User: The target is a bacterial PELOTA RNA-binding domain-containing protein, possibly just one domain of it. How does the starting 92-residue minibinder sit on it?

Target: MDEHGVTDVNLIKPGIGEATRVLLRRKPELLILRDASEARVAHLVALAREKGVSVEIDVSLPYYATALIRSVRNA

Starting design: SNLSPRNAALLREARRIFDQKEDAVVDFWNLVEGAERAGRPTDSRRRSELVTRIAKLFGEFMPVADKAGPDANRLVFQIRAMRGSVLLVLAQ

Co-folded model of the target and the binder:
């Protein structure tokens, strides 16, 4: 088992397109939005709610949306 | 509730239809975001092609999901949310 933290960095999926793919195919630990009222992310808010994915707002985000997939550190 | 074998098969078919074509939705957003970040107009021919594929996906998916009735509600909600977001962007 890889207990190194490097895989956590590689599991950051920035962009509406990549966040959409992650929410459709798996359950990310977190969805981070720059602005939850932005029309371009409305489907991400709906998908996150349906799947029970936590949503945080970060106005400093360089993308409209980022999905965070975390690896298990203590497997 | 209980998922009958018939409805389970219908939901598998509806999901299969969607999984085969979800890339059109991802490609649509990558196109729109990419053009915006580059400060360029979106390639309107490519955007129209992707919108047509998304409409086709929805048109193939919905009749199958409808046959499963309320058991399909969660899947239908997810797919309506995706289509709705695309349509909202196009209406602007």
């Amino acid at each position: 088992m890889d207990e190194h933290g490097v895989t956590d960095v590689n599991l950051i999926k920035p962009g509406i397109g990549e966040a959409t793919r992650v929410l459709l195919r798996r359950k990310p630990e977190l969805l981070i939005l720059r602005d939850a009222s932005e029309a371009r992310v409305a489907h991400l808010v709906a998908l996150a709610r349906e799947k029970g994915v936590s949503v945080e707002i970060d106005v400093s985000l360089p993308y409209y949306a980022t999905a965070l997939i975390r690896s298990v550190r203590n497997a | 509730s209980n998922l009958s074998p018939r409805n389970a098969a219908l939901l598998r078919e509806a999901r299969r239809i969607f999984d085969q074509k979800e890339d059109a939705v991802v490609d649509f957003w990558n196109l729109v975001e990419g053009a915006e970040r580059a400060g360029r107009p979106t390639d309107s021919r490519r955007r129209s092609e992707l919108v047509t594929r998304i409409a086709k996906l929805f048109g193939e998916f919905m009749p199958v999901a409808d046959k499963a009735g309320p058991d399909a509600n969660r899947l239908v909600f997810q797919i309506r949310a995706m289509r709705g977001s695309v349509l909202l962007v196009l209406a602007q």

Advisor: It uses its first and third helices. On helix 1, Glu22, Asp23 and Glu36 form salt bridges with target arginines, Val26 and Trp29 pack against the surface, and Glu33 hydrogen-bonds to the target backbone. Helix 3 runs from Arg74, beside target Glu50, to Val89, against target Arg40. Structures and outcomes alike are computed by a prediction model, with nothing measured in a lab.

User: What does R47K/K67E do?

Advisor: It scores far above the start and becomes the working design. Both positions lie on binder helix 2, without lasting target contact before or after. The contacts don't explain the gain, and neither mutation can be credited alone.

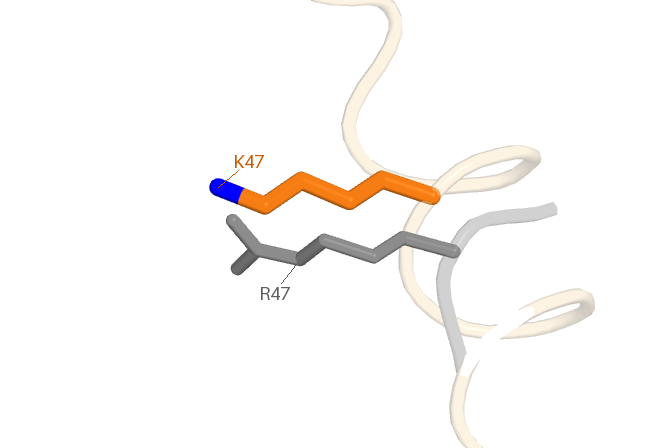
R47K is shown with the old side chain gray and the new one orange; target residues, blue in close-ups, are too distant to appear. Only one of the repeated predictions is pictured each time, with dashes for its possible hydrogen bonds; the text counts only contacts that most of the models share.

User: And E33R/F77L?

Advisor: This variant scores far below the working design. It has no reliable predicted placement. Binder Glu33 hydrogen-bonded to the backbone of target Ile16 and Gly17, at a helix start where negative charge is generally favored, while Phe77 covered target Ala46 and Glu50. Either loss could matter.

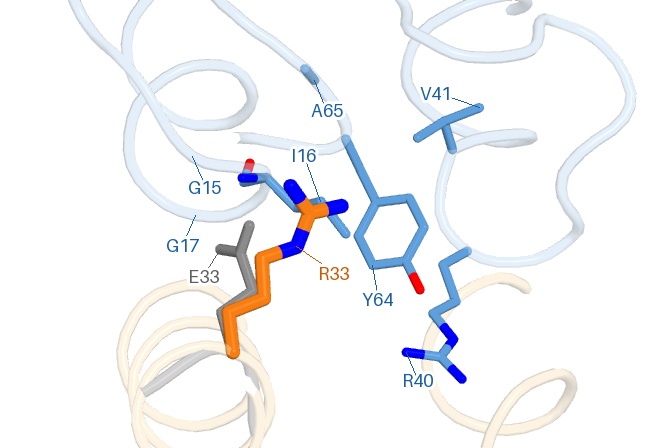
E33R is overlaid on the earlier design's pose, near target Gly15, Ile16 and Gly17.

User: How about N30D?

Advisor: It scores about level with the working design and is not kept. Binder Asn30 only grazes target Gly17 and Glu18. Aspartate puts a like charge near that glutamate, apparently at little cost.

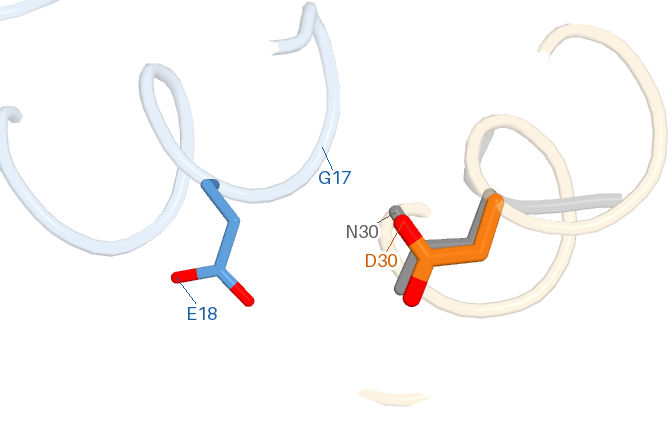
N30D is shown beside target Gly17 and Glu18.

User: What happens with E22Q?

Advisor: It is expected to hurt. Binder Gln22 still rests on target Leu24 and Arg25, but the salt bridges to target Arg21 and Arg25 disappear. With the shape nearly unchanged, the missing charge is the likely cause.

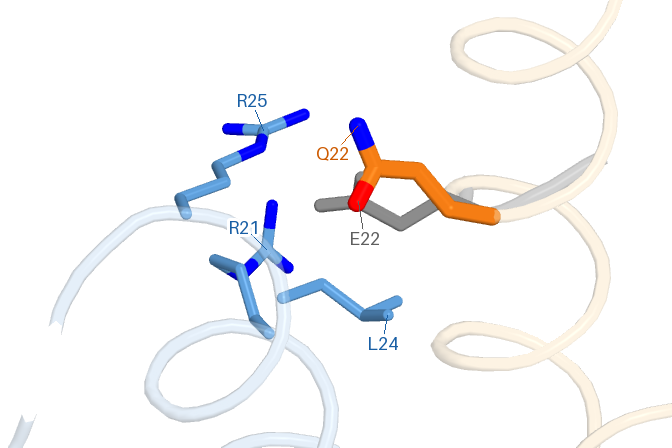
E22Q is shown with target Arg21, Leu24 and Arg25.

User: And E22S/E36V?

Advisor: This is expected to be a much weaker binder. Its Ser22 only brushes target Arg25, and Val36 gives up the salt bridge to target Arg40 and the hydrogen bond to target Tyr64. Removing both acids probably contributes, though their shares are unknown.

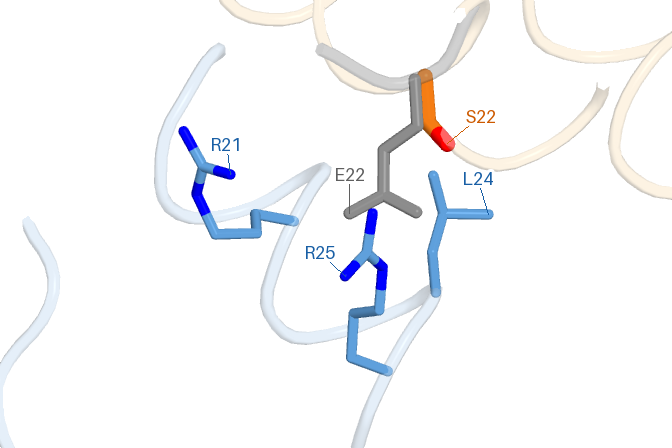
E22S appears beside target Arg21, Leu24 and Arg25.

User: How does V26A fare?

Advisor: It scores far below the working design. Binder Val26 fits against target Gly17 and Arg21, whereas alanine reaches only the glycine. Binder Glu22 also loses its bridge to that arginine, suggesting valine helps hold it in place.

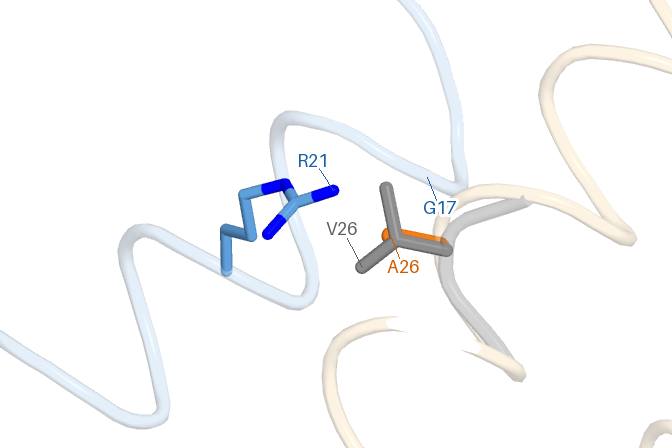
V26A is shown with target Gly17 and Arg21.

User: What about E22K?

Advisor: The variant is expected to be a weaker binder. Lysine still touches target Leu24 but cannot pair with the arginines, and binder Asp23 loses its bridge to target Arg21. As with glutamine and serine, the inference is that this position needs negative charge.

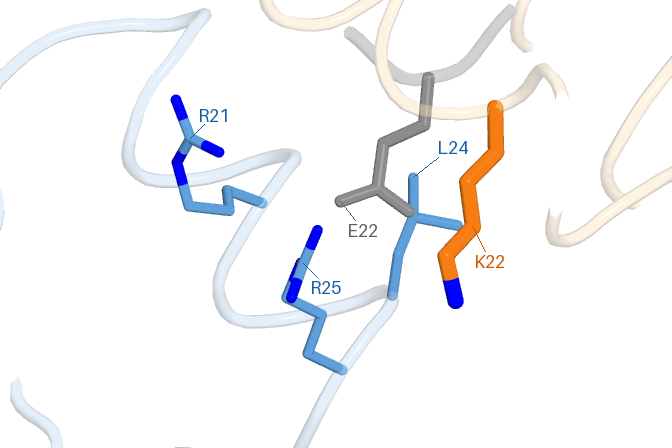
E22K is drawn with target Arg21, Leu24 and Arg25.

User: What does R74W/F77W do?

Advisor: It is expected to hurt greatly. On binder helix 3, Trp74 touches target Glu50 without arginine's salt bridge, and Trp77 adds contact with target Leu47. Binder Gln78 loses its hydrogen bond and packing with target Glu50, so the two large rings may crowd this patch.

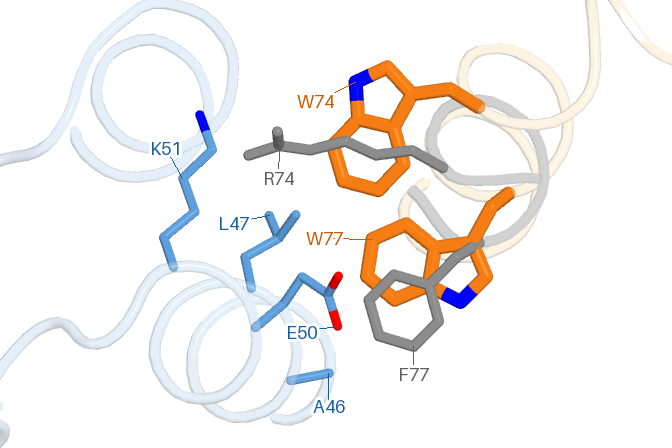
R74W and F77W are shown with target Ala46, Leu47, Glu50 and Lys51.

User: And R74Y/V89K?

Advisor: That pair scores far below the working design. Binder Tyr74 lets go of target Glu50, while Lys89 replaces valine's packing on target Arg40 with a nearby positive charge. Lost attraction and added repulsion are both plausible causes.

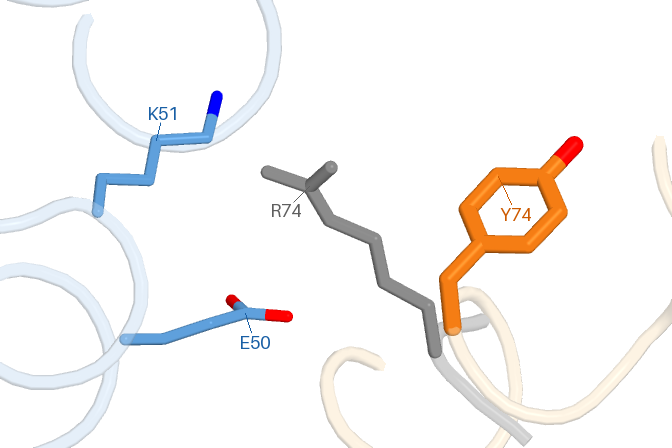
R74Y appears with target Glu50 and Lys51.

User: How about V89F?

Advisor: It scores far above the working design and is carried forward with R47K/K67E. Like valine, binder Phe89 lies against target Arg40, and an aromatic face may suit arginine's flat, charged group better. Binder Arg37 and Ser85 gain hydrogen bonds to the backbone of target Pro62 and Ala39, respectively. Some contacts lapse, including binder Arg74's packing on target Glu50 and binder Glu33's bond to target Gly17.

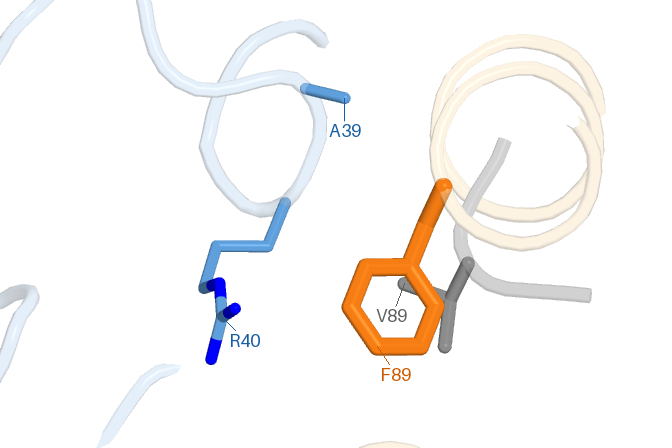
V89F is shown beside target Ala39 and Arg40.

User: What happens with D23Q?

Advisor: It scores below the new working design. Binder Asp23's salt bridge to target Arg21 becomes a hydrogen bond from a neutral side chain, again suggesting that this basic patch prefers acids.

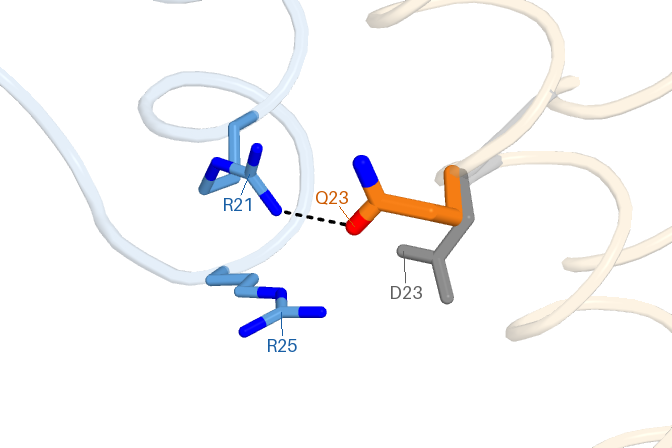
D23Q is drawn with target Arg21 and Arg25.

User: And R74N/S85R?

Advisor: A much weaker binder is expected. The prediction cannot place it with confidence. Binder Arg74 was by now only skimming target Glu50, but Ser85 hydrogen-bonded to target His43 and the backbone of target Ala39 and Arg40. Arginine may not fit there, though this variant doesn't separate the mutations.

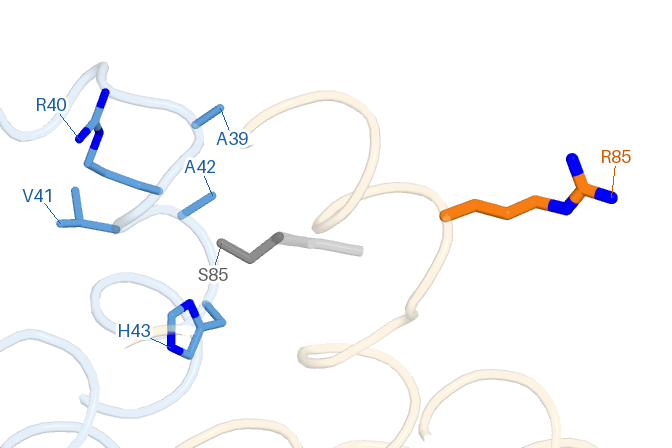
S85R is overlaid on the earlier design's pose, near target Ala39, Arg40 and His43.

User: How does Q78R/Q92Y fare?

Advisor: It scores far below the working design. Binder Arg78 keeps glutamine's packing and trades a hydrogen bond for a salt bridge to target Glu50, but also approaches positively charged target Lys51. At the binder's tail, Tyr92 loses a faint contact with target Ala39. Repulsion may outweigh the new bridge, but either mutation could be responsible.

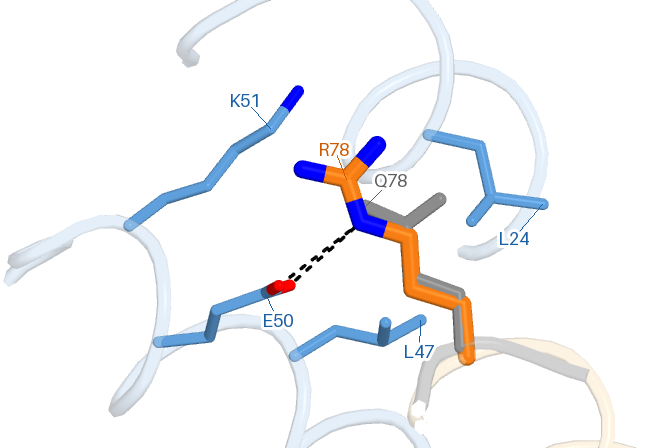
Q78R is shown among target Leu24, Leu47, Glu50 and Lys51.

User: What about V26D?

Advisor: This mutation is expected to hurt badly. No dependable binding arrangement emerges. Valine's snug contact with target Gly17 and Arg21 is probably a poor place for a charge. Together with alanine, this suggests the position needs nonpolar bulk.

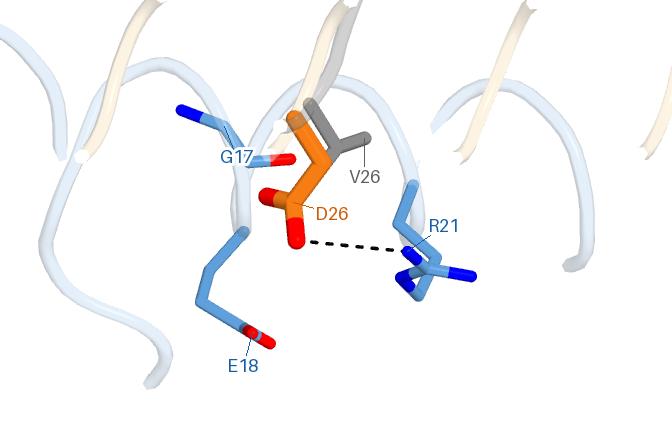
V26D appears with target Gly17, Glu18 and Arg21.

User: What does S85L do?

Advisor: It scores far below the working design. Leucine loses serine's hydrogen bonds and finds no stable contact, while binder Trp29 and Ala81 come away from target His43. The site seems to need a small, polar side chain.

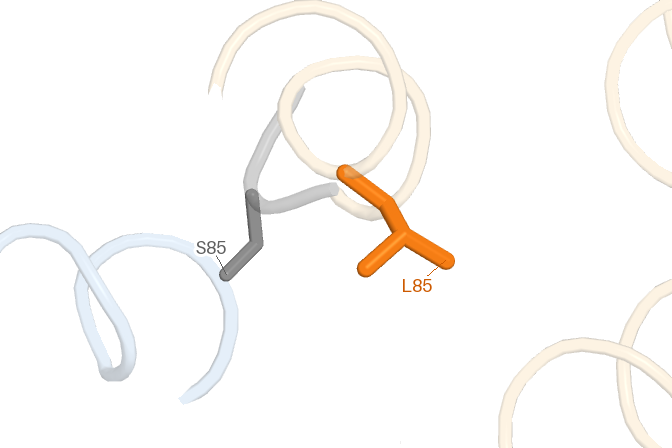
S85L is shown with the old binder laid onto the new pose and no target residue near enough to draw.

User: And F77L/L88V?

Advisor: This is expected to be a far weaker binder. Its Leu77 loses phenylalanine's packing on target Ala46 and Glu50, while position 88 just grazes target Ala39 either way. The lost ring is the likelier cause, although F77L is never tested alone.

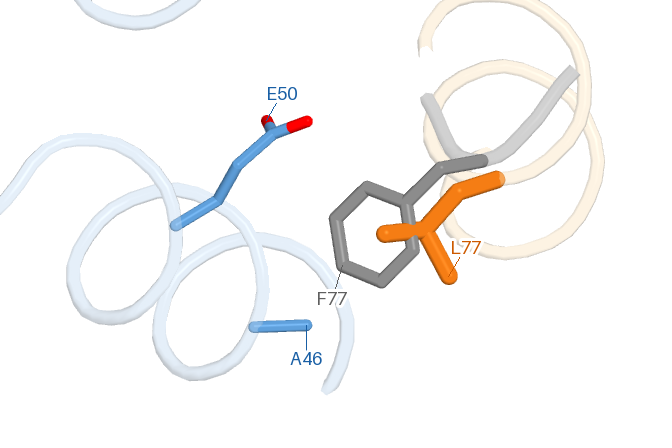
F77L is drawn with target Ala46 and Glu50.

User: Which design comes out best?

Advisor: The one carrying R47K/K67E/V89F, which scores far above the start and has a confidently predicted interface.

Final design: SNLSPRNAALLREARRIFDQKEDAVVDFWNLVEGAERAGRPTDSRRKSELVTRIAKLFGEFMPVADEAGPDANRLVFQIRAMRGSVLLFLAQ

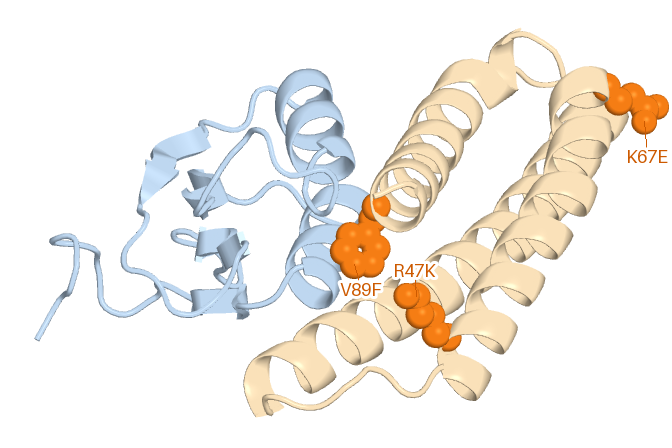
The whole final complex shows the target in pale blue and the binder in pale orange, with R47K, K67E and V89F as orange spheres.

User: What does this target want from a binder?

Advisor: On binder helix 1, the predictions favor acids at 22 and 23, facing target Arg21 and Arg25, and valine at 26. Binder Trp29, Glu33 and Glu36 add packing and polar contacts, though none is tested alone.

On helix 3, they favor a small hydrogen-bonding serine at 85, beside target His43, and an aromatic phenylalanine at 89, against target Arg40. Paired mutations suggest keeping binder Phe77 and Gln78 near target Glu50, and support Lys47 with Glu67 away from the interface.

The predictions disfavor neutralizing or reversing the acids that face the target's arginines, shrinking or charging binder position 26, and adding bulk at 85. Less certainly, they also argue against new positive charges beside target Arg40 or Lys51.